The site posed a problem of mixed chemistry: on a largely helical surface, leucine and valine side chains lay close to histidines, arginines and acidic residues, so a binder had to cover nonpolar groups while accommodating charges of both signs. The target was a bacterial PIN domain-containing protein, and the binder was a nanobody.

Target sequence: MRILFDTNVLLDALLARAPHQHNAVRLLDAVETGRLEGCLAATTLTTLAYFLERAYGPAQTRDDLAHLLRRFEVLPVTRQTIEAALGAGWKDFEDAVLHEAARLADADSLVTRNAPDFRAATLSVYTPAELLAALA

Starting nanobody: QVQLVESGGGLVQAGGSLRLSCAASRSIFRIYLMGWYRQAPGKQRELVADIDYDGSTNYADSVKGRFTIARDNAKNTAYLQMNSLKPEDTAVYYCNAFLLRGKFEFLWGQGTQVTVSS

Here is the predicted structure of the unmutated complex.
């Protein structure tokens, strides 16, 4: 089951953002152990780098990003992705880009703690809690 | 360098109990999540239970009500109390740990055999 991770789920885990980190860390563990096939959009990596460098410095950030690359499939964000996201007409453009990157790559679903922000999604949307319950 | 040392495995009759321990060496990094996975011959490794630094727990459905995970943060040690053991619980049990706060790392123990005879 290929799941696109919303950028904030990765930030919740990697920056230990309370109270969300509990479920987010368990989802990263599920990807590490092969219980999930994790995907992330290419634009998510640049956002992660920005926040991780500020929190932990550039050397640790490079190590963390390298680890993510070994475990996550990185989905392209191309001109086609951007055009599809603009055409979808969502209120939040960044969310539309994540959704369209997942759809164009044939991912099964998305995980986000902001499920109402994805109400126009054509893919299945899980909260972290819902996804963990489905894995139990 | 954090290392995990597992103990408490063995042979037990069905209906019996075992207690597994996993001790992590001292670390300047927080060991955020500690847990147990198991792998039977010819099967995929599966989550058994985990516990985070704040005491929040998660269990596989197959072990709920029979297994209890606990953690002593002062000793960097996790414990798995396994009650009402069944032959289906026979597996190698692996301790696992997730480090956070300046070190994004997953660690695995060597594994300990649990054998439940009928």
């Amino acid at each position: 089951m290929r799941i696109l991770f919303d950028t904030n789920v990765l930030l919740d885990a990697l920056l230990a953002r309370a109270p969300h980190q509990h479920n987010a860390v368990r989802l990263l563990d599920a990807v590490e152990t092969g219980r999930l096939e994790g995907c992330l959009a290419a634009t998510t990596l640049t956002t992660l780098a920005y926040f991780l460098e500020r929190a932990y410095g550039p050397a640790q950030t490079r190590d963390d990003l390298a680890h993510l690359l070994r475990r996550f499939e990185v989905l392209p964000v191309t001109r086609q992705t951007i055009e599809a996201a603009l055409g979808a007409g969502w209120k939040d453009f960044e969310d539309a880009v994540l959704h369209e990157a997942a759809r164009l790559a044939d991912a099964d679903s998305l995980v986000t703690r902001n499920a109402p922000d994805f109400r126009a999604a054509t893919l299945s949307v899980y909260t972290p809690a819902e996804l963990l319950a489905a894995l139990a | 360098q954090v290392q995990l040392v597992e103990s408490g495995g063995g042979l037990v009759q069905a209906g019996g109990s075992l207690r597994l321990s996993c001790a992590a060496s001292r670390s300047i990094f927080r060991i955020y999540l500690m847990g147990w996975y198991r792998q039977a011959p010819g099967k995929q490794r599966e989550l058994v239970a985990d516990i985070d630094y704040d005491g929040s727990t998660n269990y596989a459905d197959s072990v709920k009500g029979r297994f209890t995970i606990a953690r002593d943060n002062a000793k960097n040690t996790a414990y798995l109390q396994m009650n009402s053991l069944k032959p289906e619980d026979t597996a190698v049990y692996y301790c696992n740990a997730f480090l956070l706060r300046g070190k994004f790392e997953f660690l695995w123990g060597q594994g300990t055999q649990v054998t439940v005879s009928s």

Every structure and every verdict on binding came from prediction, not measurement. Residues were numbered sequentially along each chain, without an antibody scheme. At each step a script edited the parent, meaning the best nanobody so far.

The first step changed D to E at position 54 in CDR2 and R to M at position 101 in CDR3. The aspartate had rested against target H22, while the arginine only grazed target Y56. The variant scored above the parent, and both edits were kept. E54 retained the H22 contact and hydrogen-bonded to target Q21, and M101 met target A16. Longer reach and added nonpolar contact may both have contributed.

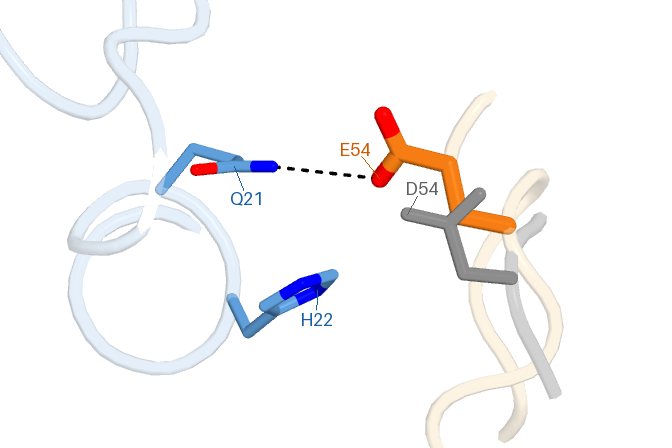
D to E at position 54 near target Q21 and H22, with the old side chain gray, the new one orange and target residues blue. Only one of the repeated predictions is pictured each time, with dashes for its possible hydrogen bonds; the description keeps to bonds found in a majority of the models.

Next came D to S at position 52 in CDR2, where the aspartate had formed a hydrogen bond with target H22 and a salt bridge with target R26. This edit was expected to reduce affinity sharply. The nanobody adopted a different pose, with S52 just brushing target L15 and A16. A short, neutral side chain probably could not replace a carboxylate that helped orient the binder.

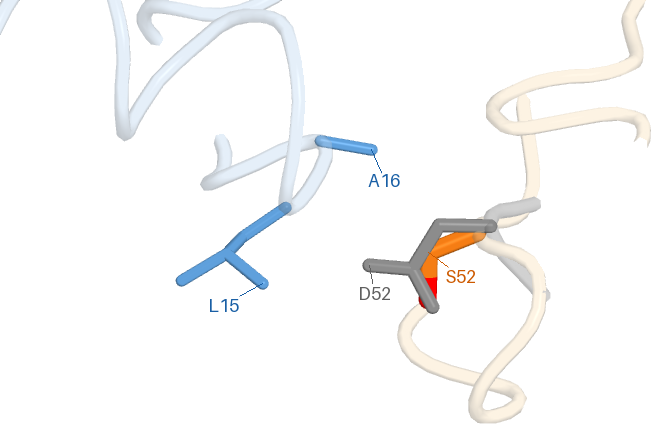
D to S at position 52 near target L15 and A16, with the old binder laid onto the new pose.

The third step combined S to D at position 56 in CDR2 with F to K at position 106 in CDR3. The serine had touched target H22 and hydrogen-bonded to R26; the phenylalanine had lain against target D29, E32 and H67. The pair ranked higher and was carried forward. D56 added a salt bridge to target R26, and K106 formed one with target D29 while still contacting E32. Better charge matching was a plausible cause, although neither edit was tested alone.

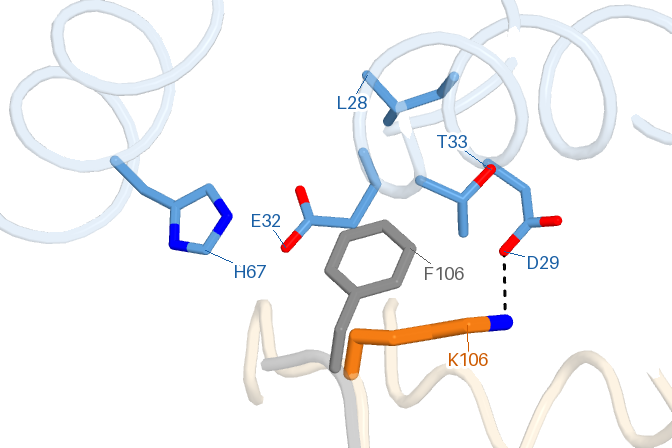
F to K at position 106, beside target D29, E32 and H67.

The fourth step changed D to N at position 56 and N to D at position 58, moving a negative charge along CDR2. Both old residues had contacted target R26, the aspartate through its salt bridge. The result scored far below the parent. N56 kept only a backbone hydrogen bond to R26, D58 hardly reached that arginine, and binder E54 lost contact with target H22. The relocated charge seemed poorly placed, but the two effects could not be separated.

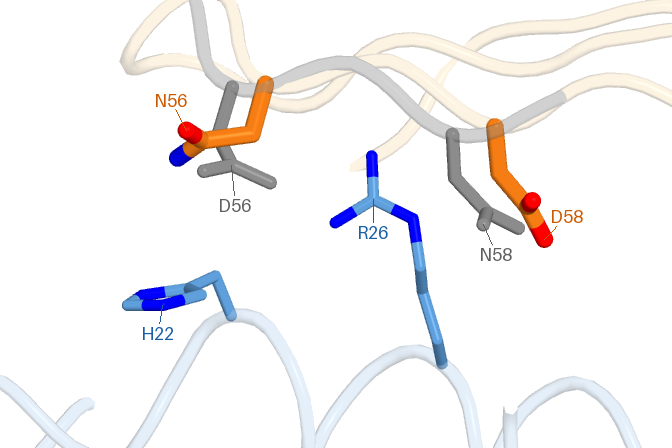
D to N at position 56 and N to D at position 58, with target H22 and R26.

In CDR3, L to Y at position 100 was paired with G to D at position 102. The leucine had sat against target V25, and the glycine had skimmed target Q60. These edits were predicted to be highly damaging. Y100 contacted target A16, which binder M101 no longer touched, and D102 stayed at the fringe of Q60. The larger ring or the loss of glycine's flexibility may have disturbed the loop.

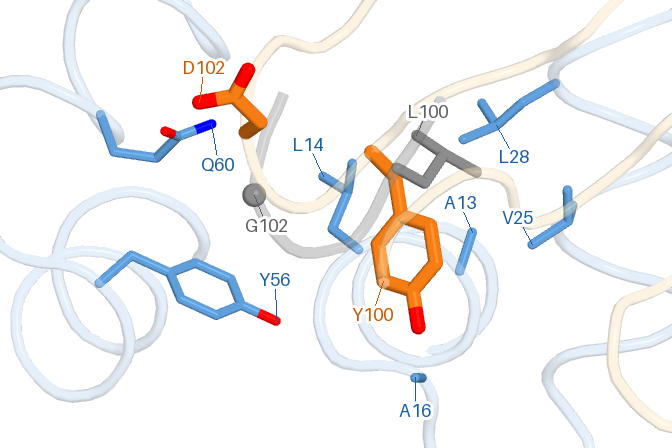
L to Y at position 100 and G to D at position 102, with target A16, V25 and Q60.

The sixth step made L to I at position 33 in CDR1 and E to I at position 54. The leucine had covered target V25, R26 and D29, and the glutamate had engaged target Q21 and H22. The variant ranked much lower and could not be placed reliably on the target. Branching near the backbone at 33 and loss of a polar group at 54 were both possible causes.

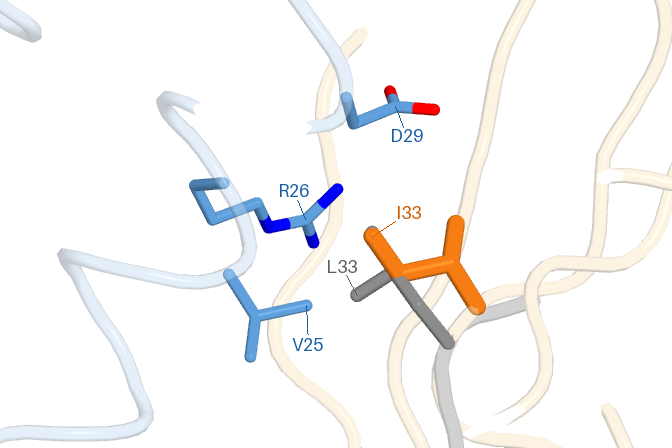
L to I at position 33, with target V25, R26 and D29.

F to D at position 104 replaced a CDR3 ring that had lain among target L14, L28, D64, H67 and L68. The edit was expected to hurt severely, and the model gave no dependable pose. A carboxylate there would have faced leucines and another acid, probably giving up its hydration for little return.

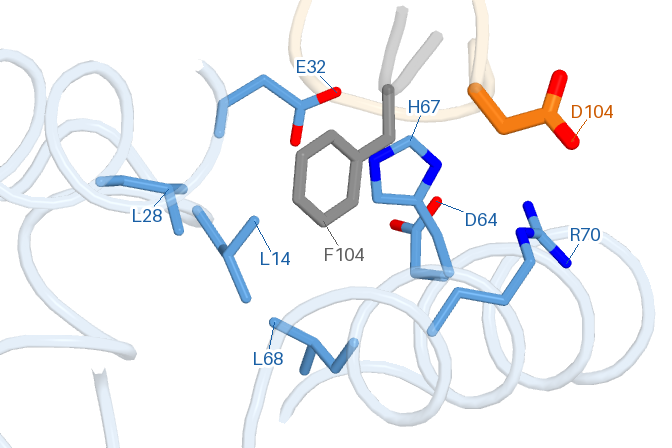
F to D at position 104 near target L14, L28, D64 and L68, with the variant laid onto the parent's pose.

The eighth step was L to F at position 33, again replacing the leucine that touched target V25, R26 and D29. It scored far below the parent. The binding arrangement was uncertain, leaving no contacts to explain the result, though a rigid ring may have been too bulky for this spot.

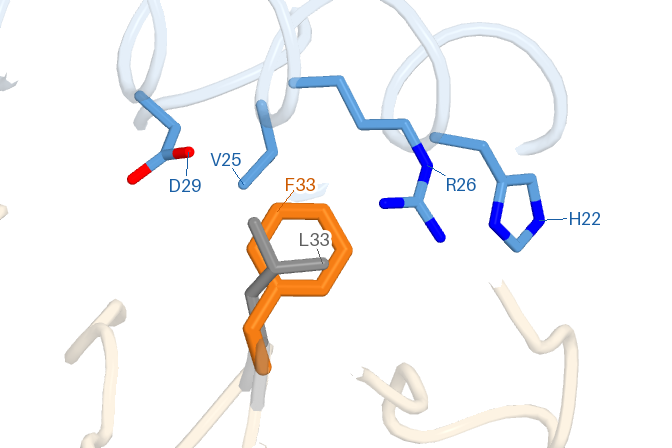
L to F at position 33, beside target H22, V25, R26 and D29.

F to H at position 104 followed, at the ring that contacted target L14, L28, D64, H67 and L68. Predicted affinity was greatly reduced. H104 still met L14, D64 and H67 but lost L28 and L68, suggesting that a smaller, more polar ring filled this leucine-lined pocket poorly.

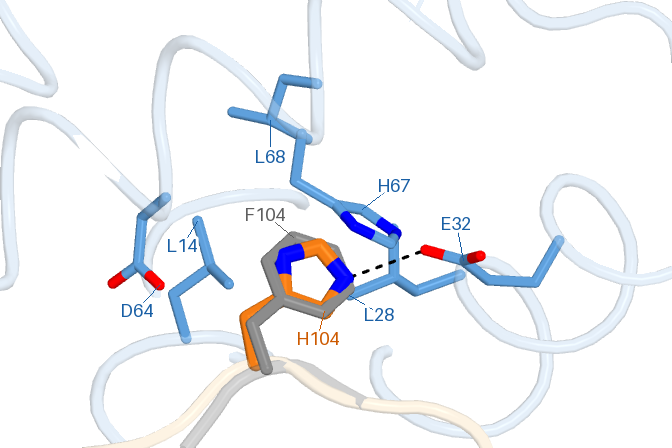
F to H at position 104, among target L14, L28, D64, H67 and L68.

The tenth step changed D to Q at position 50 in CDR2. The aspartate had formed a salt bridge with target R26 while sitting near the like charge of target D29. This variant ranked far lower than the parent. Q50 hydrogen-bonded to D29, but the bridge was gone and binder L33 also lost contact with R26. Pairing with the arginine apparently mattered more than relieving repulsion between the acids.

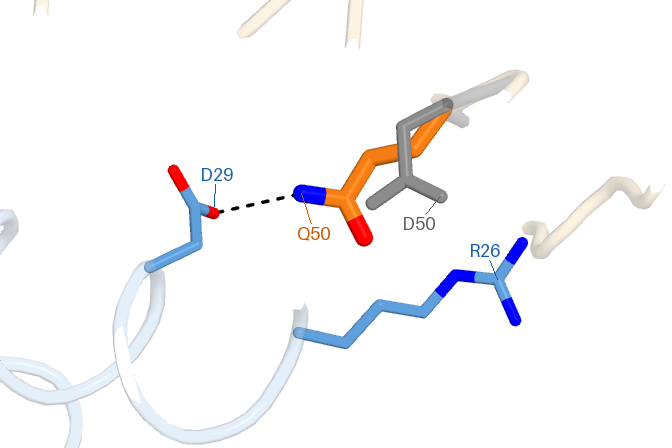
D to Q at position 50, with target R26 and D29.

The next edit was F to W at position 104, where the phenylalanine touched target L14, L28, D64, H67 and L68. It was expected to enhance affinity, and the variant became the parent. W104 preserved all those contacts and added hydrogen bonds to target E32 and H67. Binder L100 also gained target A13 and L14, although binder L33 lost target V25. The indole probably suited the pocket by offering a broad nonpolar face to the leucines and an NH group to polar neighbors.

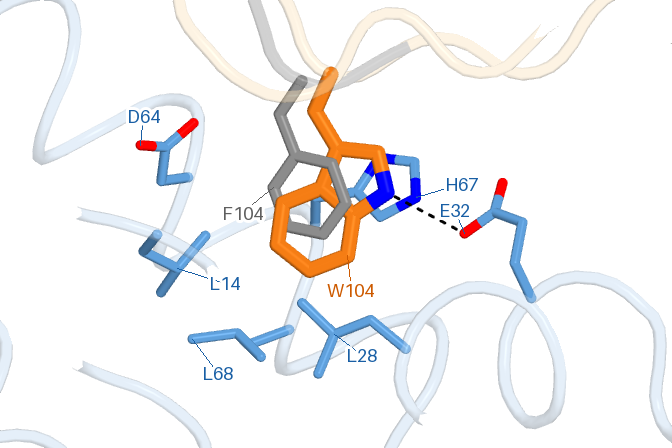
F to W at position 104, among target L14, L28, E32, D64, H67 and L68.

The twelfth step joined D to K at position 52 with F to L at position 98 in CDR3. The aspartate had bonded to target H22 and R26, and the phenylalanine had covered target V25, L28 and D29. The combination was predicted to be very damaging, and no trustworthy pose emerged. Lysine would be expected to repel R26, though losing the ring may also have mattered.

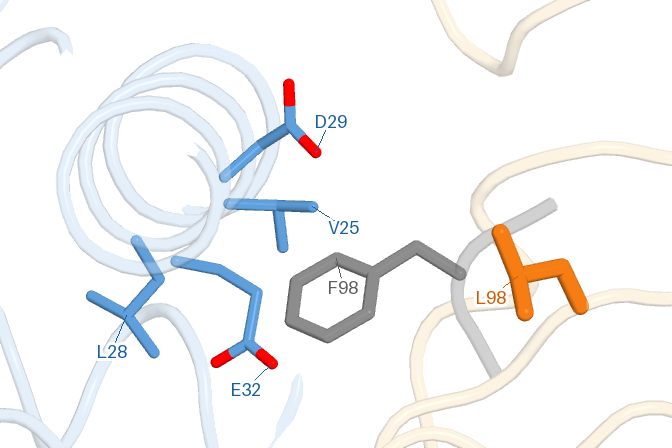
F to L at position 98, with target V25, L28 and D29.

W to A at position 104 replaced the indole that contacted the pocket's leucines and bonded to target E32 and H67. The design scored far below its parent. A104 made a backbone hydrogen bond to target D64 and touched H67, while binder L100 lost target A13, L14 and L28. The large ring thus seemed both to fill the pocket and to support the neighboring part of CDR3.

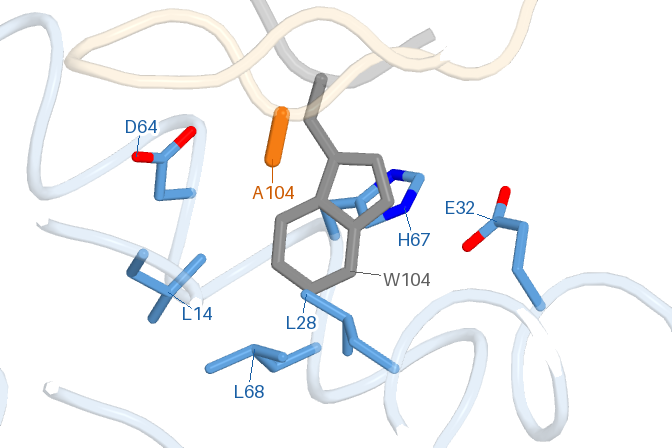
W to A at position 104, among target L14, L28, D64 and H67.

The fourteenth step was D to Y at position 56, whose aspartate had touched target H22 and formed a salt bridge with R26. The edit was predicted to be tolerated, ranking about level with the parent, which was retained. The tyrosine kept the H22 contact and the backbone hydrogen bond to R26, and binder D52 gained packing against that arginine. A salt bridge from position 56 therefore appeared dispensable, so its loss alone was unlikely to explain the fourth step.

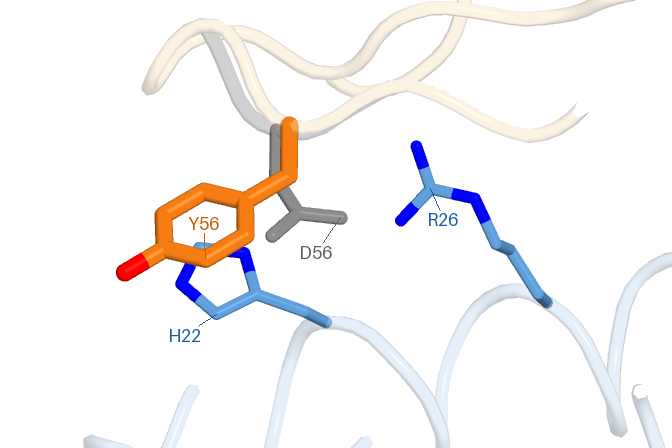
D to Y at position 56, beside target H22 and R26.

D to E at position 52 lengthened the acid that bonded to target H22 and R26. The variant ranked much lower. E52 still hydrogen-bonded to H22 and lay against it, but no longer formed the salt bridge. Because the charge was unchanged, exact placement of the carboxylate was the likely requirement.

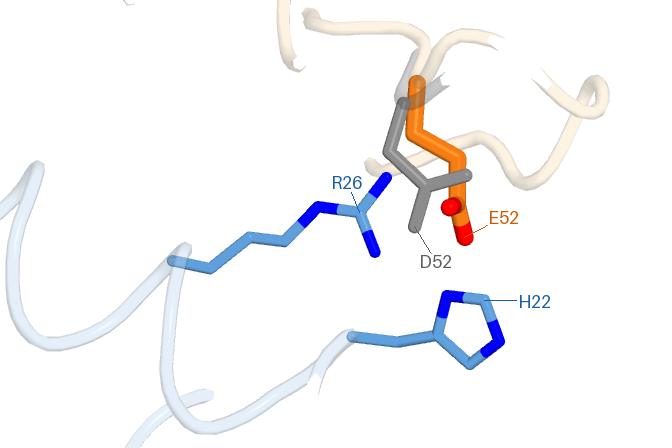
D to E at position 52, with target H22 and R26.

The sixteenth step combined L to Y at position 33 with E to L at position 54. In this parent the leucine touched target R26 and D29, and the glutamate touched target H22. The edits were expected to hurt greatly. The pose shifted: Y33 met target H67 and hydrogen-bonded to R70, L54 lay against target T33 and R71, and binder Y37 lost its hydrogen bonds to target D29 and T33. Crowding at 33 would have fitted the earlier phenylalanine result, though the second edit may have contributed.

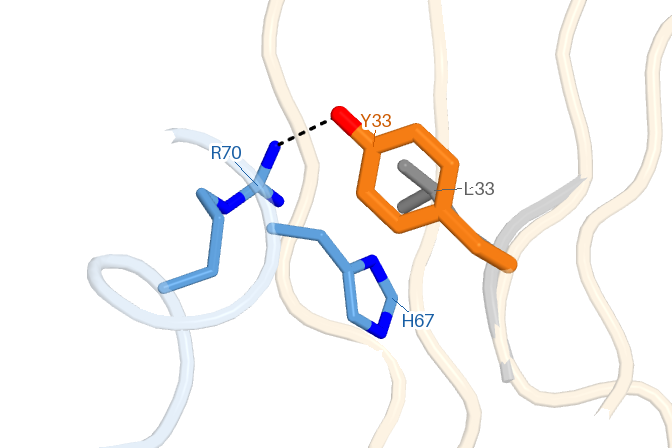
L to Y at position 33 near target H67 and R70, with the old binder laid onto the new pose.

L to F at position 100 was then tried with W to Q at position 104. The leucine had spanned target A13, L14, V25 and L28, and the tryptophan had occupied the pocket between target L28 and H67. The pair scored far below the parent. F100 retained only A13 and L14, and Q104 only L14. Lost nonpolar packing was the probable cause, consistent with the other small or polar replacements at 104.

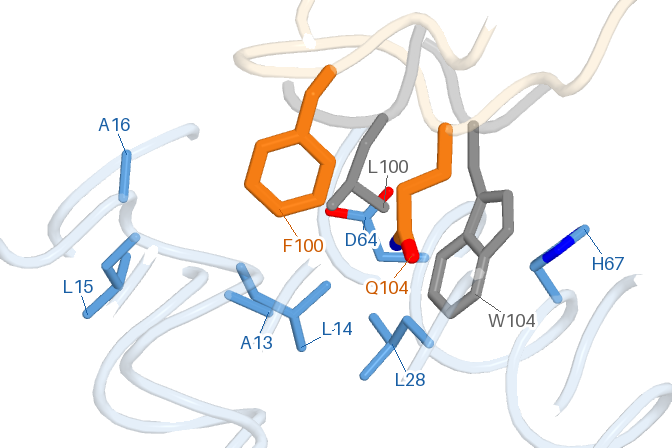
W to Q at position 104 and L to F at position 100, with target A13, L14, L28 and H67.

The eighteenth step changed D to Y at position 52 and F to V at position 98. The aspartate had engaged target H22 and R26, and the ring had rested on target V25, L28 and D29. A large reduction in affinity was predicted, and the binder's placement was unresolved. Removing the acid may have been enough, given the single edits at 52, so the valine's share remained unknown.

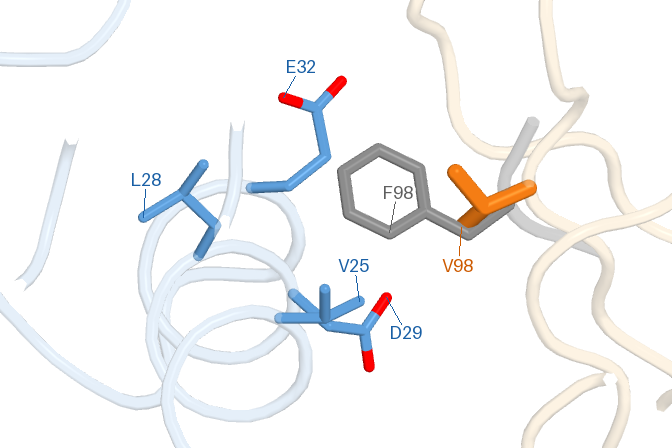
F to V at position 98 near target V25, L28 and D29, with the variant laid onto the parent's pose.

The best design was the one from the eleventh step, which ranked far higher than the starting nanobody. Its edited residues were E54, D56, M101, W104 and K106, and its interface was predicted with confidence.

Final nanobody: QVQLVESGGGLVQAGGSLRLSCAASRSIFRIYLMGWYRQAPGKQRELVADIDYEGDTNYADSVKGRFTIARDNAKNTAYLQMNSLKPEDTAVYYCNAFLLMGKWEKLWGQGTQVTVSS

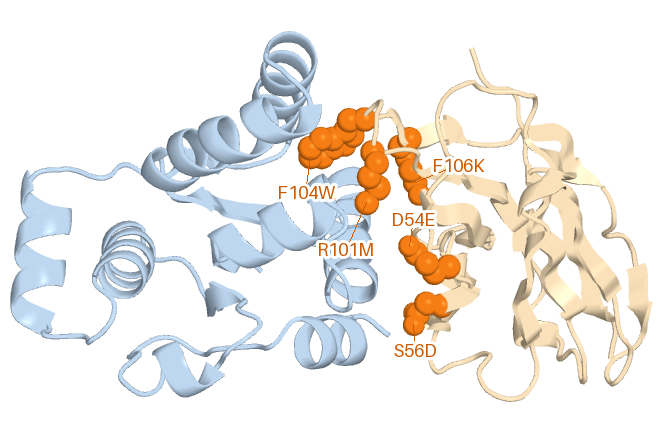
The final complex, with the target pale blue, the binder pale orange and side chains that differ from the start as orange spheres.

Overall, the predictions favored a binder that paired acids with target R26 and filled the pocket lined by target L14, L28 and L68. In CDR2 this meant aspartate at both 50 and 52, whereas 56 accepted aspartate or tyrosine. In CDR3 it meant a large aromatic residue at 104, with tryptophan ahead of phenylalanine. Binder L33, F98 and L100 supplied the nonpolar packing between these anchors, although only L33 was edited alone. Framework Y37, never edited, hydrogen-bonded to target D29, T33 and R35. Binder E54, M101 and K106, the last facing target D29 and E32, were favored only as members of paired edits.

The predictions argued against an aromatic ring at 33, neutralizing the acid at 50, changing the charge or even the length of the side chain at 52, and placing anything small or strongly polar at 104.